Scientist: The target is a FaeA/PapI family transcriptional regulator from Streptomyces, and the binder is a nanobody.
Target sequence, possibly one domain of the protein: MIPSDTRLALIDRATDLVGSHRISPTVLTAFVRHLRRCDLDVREWHLTDDFAASAGMTHYQARPALAQLVHTGLVERTAIQRRINRQDRRLIAYRLAPHDAQEGAGQ
Starting nanobody, numbered straight along the chain: EVQLVESGGGLVQAGGSLRLSCAASGFTISNSGTTWYRQAPGKEREWVAAILDTGRAYYADSVKGRFTISRDNSKNTVYLQMNSLKPEDTAVYYCNVDDLGGTDIAKSYWGQGTQVTVSS

Colleague: Structures and effects on binding alike are computed, not measured: each effect comes from comparing how a structure prediction model scores the interfaces.

Scientist: Would R56→E + T103→V help or hurt the predicted interaction with the target?

Colleague: Hurt, by prediction, and by a large margin. The parent sequence stays as it is. In that parent, R56 in CDR2 lies against the target's P98 and forms a salt bridge with its D100, while T103 in CDR3 rests on the target's R63. The mutant gets no reliable placement, so there are no new contacts to read. A likely factor is charge: glutamate puts a negative group where a positive one had faced an acidic residue. The two edits came together, so their shares can't be separated.

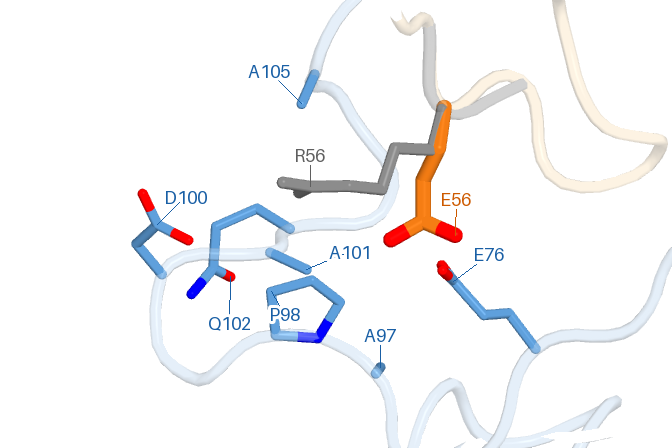
Close-up of R56→E laid onto the earlier design's pose, with the old side chain gray, the new one orange, and target residues including E76, P98 and D100 blue. The close-ups each come from a single predicted structure, whose polar contacts are dashed; only those that persist from model to model count as bonds in the text.

Scientist: Predict the outcome of A57→V + L100→H on complex formation with the target.

Colleague: Complex formation is predicted to be strongly disfavoured, so neither edit is kept. A57, in CDR2, has no lasting contact with the target. L100, in CDR3, sits against the target's R77, T78 and A79, and its backbone hydrogen-bonds to R77. The model can't settle on a pose for the mutant. My inference is that histidine, more polar than leucine, suits that greasy contact with A79 less well.

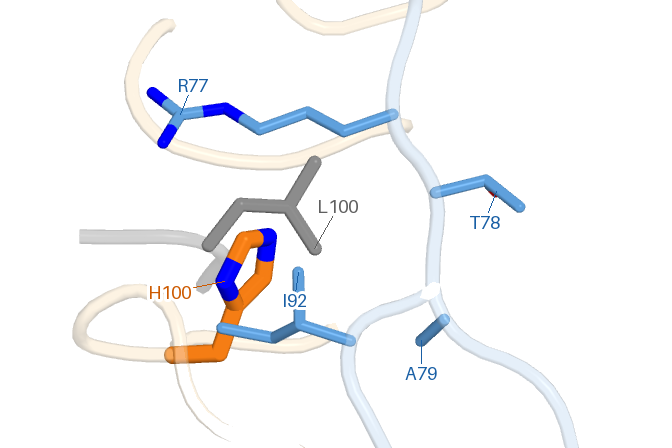
Close-up of L100→H laid onto the earlier design's pose, with target residues R77, T78, A79 and I92.

Scientist: Rate T54→I + I105→F as positive, negative, or null for predicted affinity.

Colleague: Null, most likely, and the parent sequence carries on unchanged. T54 in CDR2 only grazes the target's V70; isoleucine grazes V70 and E76. In CDR3, I105 has light contact with the target's R90, L91 and I92, whereas F105 settles more firmly on R89 and L91. Elsewhere, the binder's D104 loses its hydrogen bond to the target's T48. That loss may offset the better packing, though the contacts don't prove it.

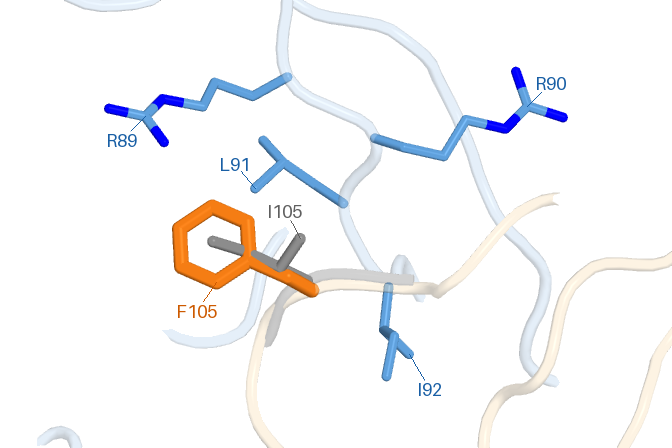
Close-up of I105→F with target residues R89, R90, L91 and I92.

Scientist: Is the Y58→I + A106→P mutant predicted to strengthen or weaken binding to the target?

Colleague: Predicted to weaken it, severely; both edits are dropped. In the parent, Y58 of CDR2 hydrogen-bonds to the target's E76 and R95 and lies against E76. A106 of CDR3 pairs backbone to backbone with the target's R90. No trustworthy pose comes back for the mutant. One plausible reason is that proline lacks the backbone NH other residues have, which could upset the pairing at R90. The prediction doesn't show how much the tyrosine's loss adds.

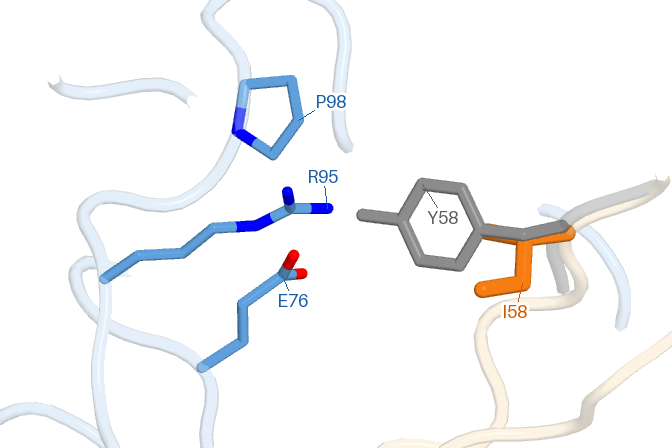
Close-up of Y58→I laid onto the earlier design's pose, with target residues E76, R95 and P98.

Scientist: Staying in CDR2, would T54→N + Y58→N help or hurt the predicted interaction?

Colleague: Hurt, again heavily according to the model, and the parent sequence stands. T54 has only its slight contact with the target's V70 to lose. Y58 has more: the hydrogen bonds to E76 and R95, and the packing on E76. The mutant's placement is too uncertain to show what asparagine does at either position, so the contacts don't explain the size of the drop.

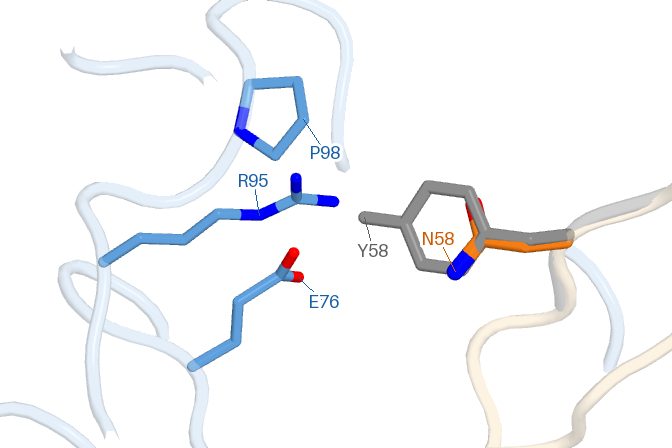
Close-up of Y58→N laid onto the earlier design's pose, with target residues E76, R95 and P98.

Scientist: Predict the outcome of T54→N + I105→Y on complex formation.

Colleague: Complex formation is predicted to be favoured, a clear gain, and both edits are carried forward. N54 now hydrogen-bonds to the target's E76, where T54 had only brushed V70. Y105 packs on the target's R89 and L91, where I105 had touched its neighbours lightly. F105 found the same packing without a predicted gain, but it came with isoleucine at 54. Asparagine's polar side chain can bond to E76 and isoleucine's can't, which may be part of the difference. No mutant tests either edit alone.

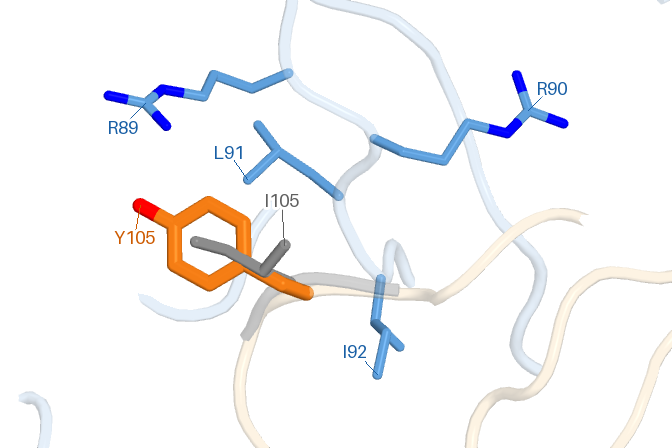
Close-up of I105→Y with target residues R89, R90, L91 and I92.

Scientist: The parent sequence now has N54 and Y105. Rate Y58→N + T103→D as positive, negative, or null for predicted affinity.

Colleague: Positive, most likely, by a clear step, and both edits join the parent sequence. On paper, Y58→N costs contacts: the tyrosine's hydrogen bonds to the target's E76 and R95 go, as does its packing on the target's E103 and A105, and N58 holds nothing steadily. The binder's S108 also lets go of the target's R90. At 103, aspartate stays against the target's R63, as threonine did, but brings a negative charge to a positive residue. That attraction may outweigh the losses, though the pair was only tried together. The same Y58→N edit sat in a heavily disfavoured mutant earlier, so its effect seems to depend on what surrounds it.

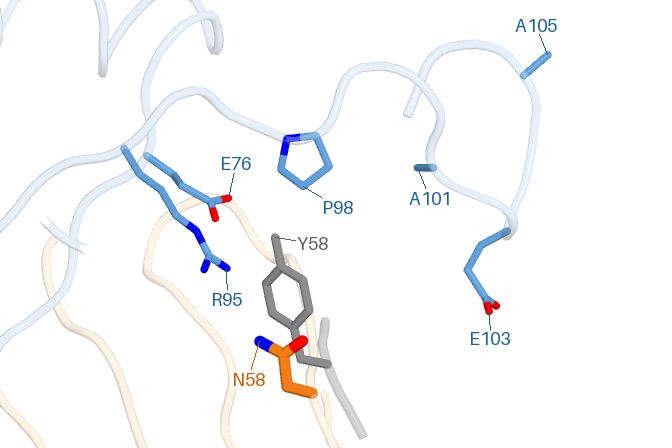
Close-up of Y58→N with target residues including E76, R95, E103 and A105.

Scientist: Is the D53→E + L100→I mutant predicted to strengthen or weaken binding?

Colleague: Predicted to weaken it by a wide margin, so D53 and L100 remain. E53 keeps the salt bridge to the target's R77 and also reaches V70. The bigger change is in CDR3: I100 leaves R77, T78 and A79 for the target's R63 and I92, and its backbone bond to R77 is gone. D103 comes off R63 too. There are gains, with the backbones of N31 and G101 bonding to the target's R77 and R63, and A106 packing on R90, yet they don't rescue the prediction. Leucine and isoleucine are similarly greasy, so side-chain shape may be what matters at 100.

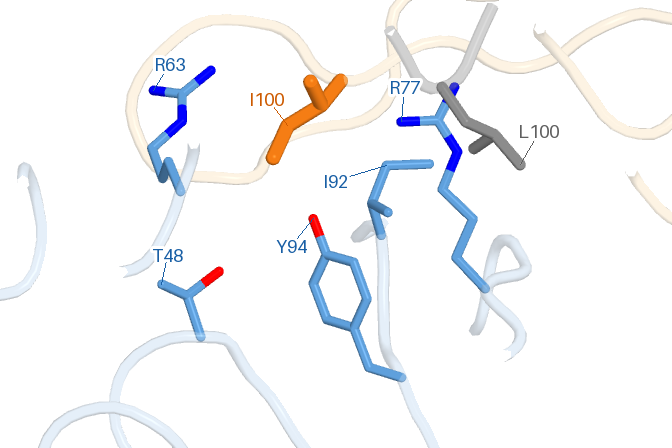
Close-up of L100→I, the old binder laid onto the new pose, with target residues including R63, R77 and I92.

Scientist: Would N31→Y + D98→E help or hurt the predicted interaction?

Colleague: Hurt, and badly, if the model is right; the parent sequence is unchanged. N31, in CDR1, has only faint contact with the target's R77. D98, in CDR3, rests on the target's A79 and forms a salt bridge with R90. The mutant has no dependable pose. Glutamate keeps the negative charge, so charge alone can't account for the fall. Both new side chains are larger, and crowding is a reasonable guess.

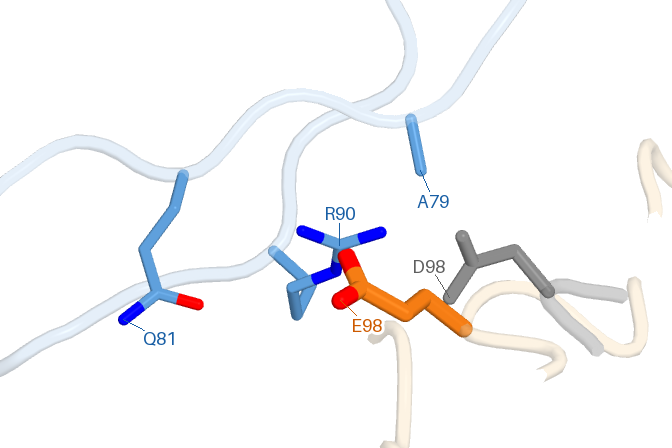
Close-up of D98→E laid onto the earlier design's pose, with target residues A79, Q81 and R90.

Scientist: Predict the outcome of G33→T + K107→D + S108→N on complex formation.

Colleague: Complex formation is predicted to be favoured, again by a clear step, and all three edits are carried forward. G33, in CDR1, had no lasting contact; T33 hydrogen-bonds to the target's T78. Nearby, the binder's N31 gains a hydrogen bond to the target's R77. In CDR3, position 107 has no steady contact before or after, and 108 only skims R90 either way. Threonine's hydroxyl, which glycine lacks, probably accounts for the new bond to T78. Whether that bond drives the gain isn't isolated.

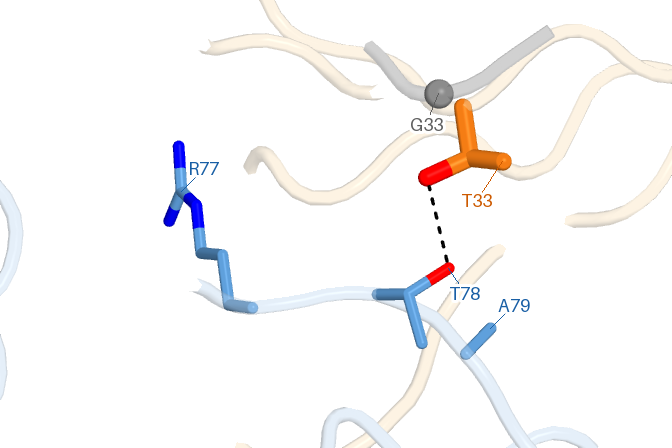
Close-up of G33→T with target residues R77, T78 and A79.

Scientist: With T33, D107 and N108 in the parent sequence, rate T28→S + I29→V as positive, negative, or null for predicted affinity.

Colleague: Null, most likely, so neither is adopted. Both positions are in CDR1, and neither has a steady target contact before or after. The replacements are also close in character: serine keeps threonine's hydroxyl, and valine is still greasy. Small changes away from the contacts would be expected to matter little.

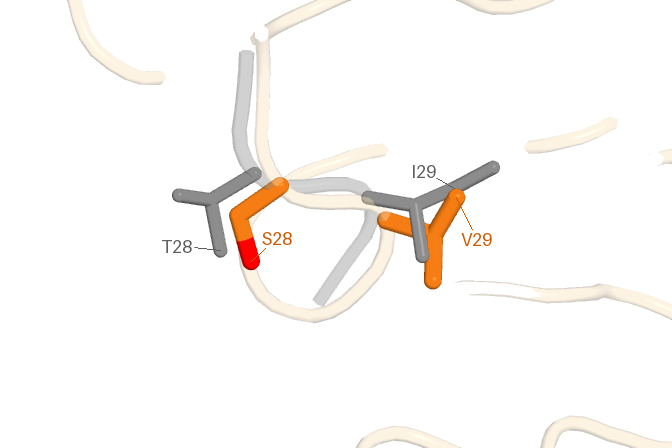
Close-up of T28→S and I29→V, with no target residue close enough to be drawn.

Scientist: Is the D53→N + D98→S + A106→F mutant predicted to strengthen or weaken binding?

Colleague: Predicted to weaken it, drastically; the parent sequence keeps all three residues. D53 forms a salt bridge with the target's R77, D98 does the same with R90, and A106 pairs with R90 through its backbone. The model offers no firm pose for the mutant. Asparagine and serine are both uncharged, so two attractions to arginine are lost, which probably contributes. The effect of phenylalanine at 106 can't be told apart from that.

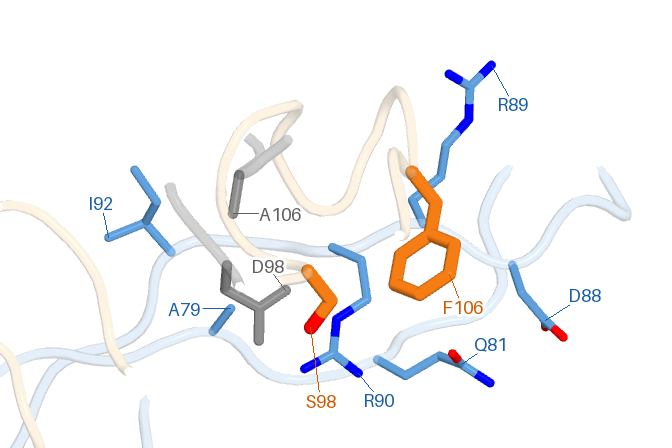
Close-up of D98→S and A106→F laid onto the earlier design's pose, with target residues including A79, R89, R90 and I92.

Scientist: Would L100→A + Y105→L help or hurt the predicted interaction?

Colleague: Hurt, with a large predicted loss, and both edits are left out. In the current parent, L100 touches the target's R77, T78, A79 and I92, and its backbone still bonds to R77. Y105 lies on R89 and L91. The mutant can't be placed with any certainty. Alanine is much smaller than leucine and likely covers less of that surface. Leucine at 105 also gives up the aromatic ring, but the two effects can't be divided.

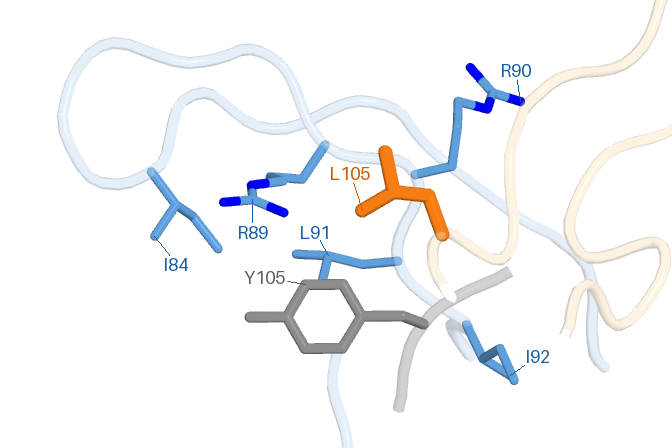
Close-up of Y105→L laid onto the earlier design's pose, with target residues including R89, R90 and L91.

Scientist: Predict the outcome of I29→V + G101→S on complex formation.

Colleague: Predicted to leave complex formation essentially unaffected, so the parent sequence stays. I29 in CDR1 and G101 in CDR3 have no steady target contact, and their replacements gain none. The one recorded change is elsewhere: the binder's N31 loses its hydrogen bond to the target's R77. Since the prediction hardly moves, that bond may be worth little by itself.

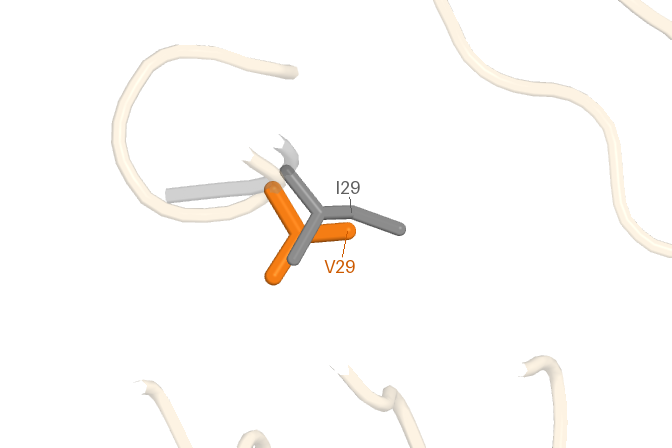
Close-up of I29→V, with no target residue close enough to be drawn.

Scientist: Rate T33→N + L52→V + L100→V as positive, negative, or null for predicted affinity.

Colleague: Negative, most likely, and strongly so; none of the three is kept. T33 hydrogen-bonds to the target's T78, L52 in CDR2 packs on E76, and L100 covers R77, T78, A79 and I92. The mutant yields no clear pose. Valine is smaller than leucine, so reduced packing at 52 and 100 is a fair inference. The contribution of asparagine at 33 is unknown.

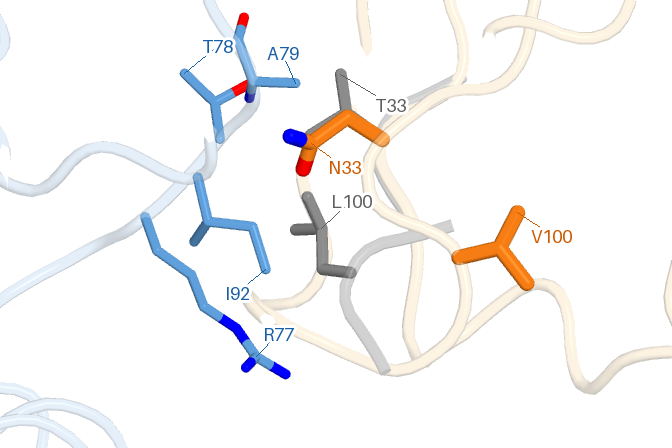
Close-up of T33→N and L100→V laid onto the earlier design's pose, with target residues R77, T78, A79 and I92.

Scientist: Is the L100→I + D104→Y + A106→Y mutant predicted to strengthen or weaken binding?

Colleague: Predicted to weaken it, by a lot, and the parent sequence holds. Besides L100's contacts, this mutant disturbs D104, which hydrogen-bonds to the target's T48 and H59 and pairs with I92 through its backbone, and A106, which pairs with R90 the same way. No pose emerges that can be relied on. Tyrosine is far bulkier than aspartate or alanine, so crowding along this stretch is a likely cause, though isoleucine at 100 may add to it.

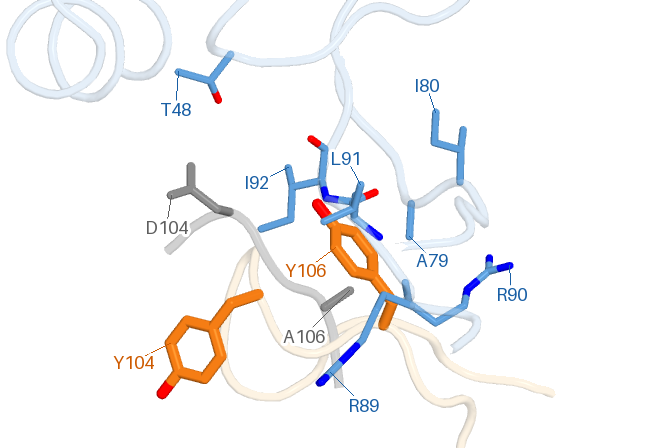
Close-up of D104→Y and A106→Y laid onto the earlier design's pose, with target residues including T48, R90, L91 and I92.

Scientist: Would D98→N + D103→E + D104→A help or hurt the predicted interaction?

Colleague: Hurt, with another large predicted drop, so all three aspartates stay. In the parent, D98 forms a salt bridge with the target's R90, D103 forms one with R63, and D104 hydrogen-bonds to T48 and H59. The mutant's pose is unresolved. Asparagine loses the charge at 98 and alanine loses the polar group at 104, and either could be costly. Glutamate keeps the charge at 103, so that edit is harder to judge.

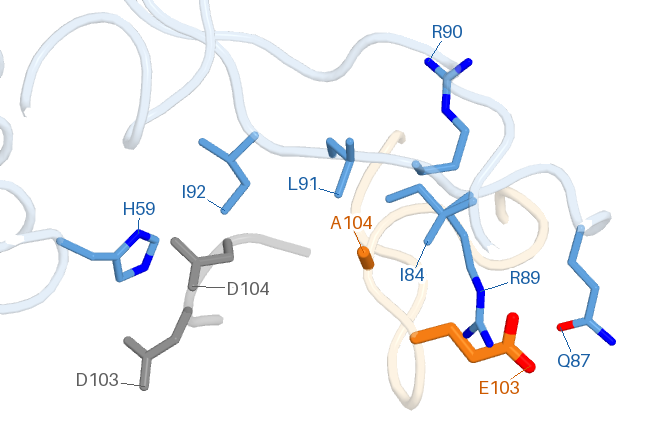
Close-up of D103→E and D104→A laid onto the earlier design's pose, with target residues including H59, R89, R90 and I92.

Scientist: Which sequence is the overall best, then?

Colleague: The one with G33→T, T54→N, Y58→N, T103→D, I105→Y, K107→D and S108→N. It is predicted to bind far better than the start, with moderate confidence in its interface.
Final nanobody: EVQLVESGGGLVQAGGSLRLSCAASGFTISNSTTTWYRQAPGKEREWVAAILDNGRANYADSVKGRFTISRDNSKNTVYLQMNSLKPEDTAVYYCNVDDLGGDDYADNYWGQGTQVTVSS

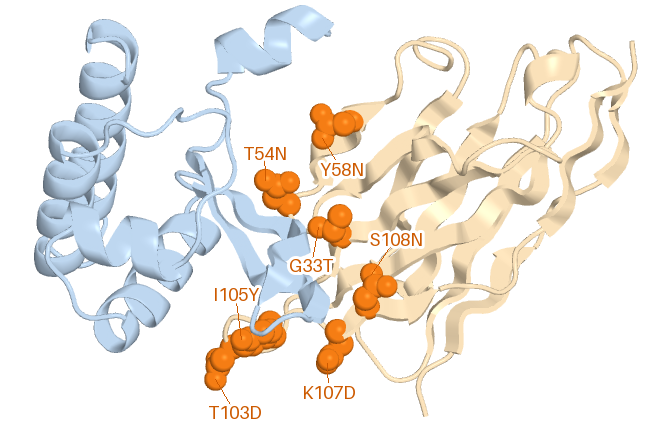
The whole final complex, with the target pale blue, the binder pale orange, and the side chains that differ from the start shown as orange spheres.

Scientist: So what does this target want from a binder?

Colleague: Mostly acids for its arginines. The predictions favor aspartate at 53, 98 and 103, facing the target's R77, R90 and R63. Every mutant that changed D53 or D98 fared far worse, even with glutamate, though always alongside other edits. D104 belongs with them for its hydrogen bonds to T48 and H59.

At 100 they favor leucine, against R77, T78, A79 and I92. Histidine, isoleucine, alanine and valine all appeared in heavily disfavoured mutants, never alone. L52, on E76, is best left as leucine too, on thinner evidence.

A106 pairs with R90 through its backbone, and the predictions favor keeping it small: proline, phenylalanine and tyrosine all came with large losses. Next to it, tyrosine at 105 suits R89 and L91.

Around E76, polar or positive side chains fit: N54 hydrogen-bonds to it, and R56 now forms a salt bridge with it. T33 adds a hydrogen bond to T78. Position 58 remains open, since asparagine there appeared in both a gain and a loss.

What to avoid is an acid at 56, loss of charge at 53 or 98, and bulk at 106. Mild edits at 28, 29 and 101, away from the contacts, are predicted to change little.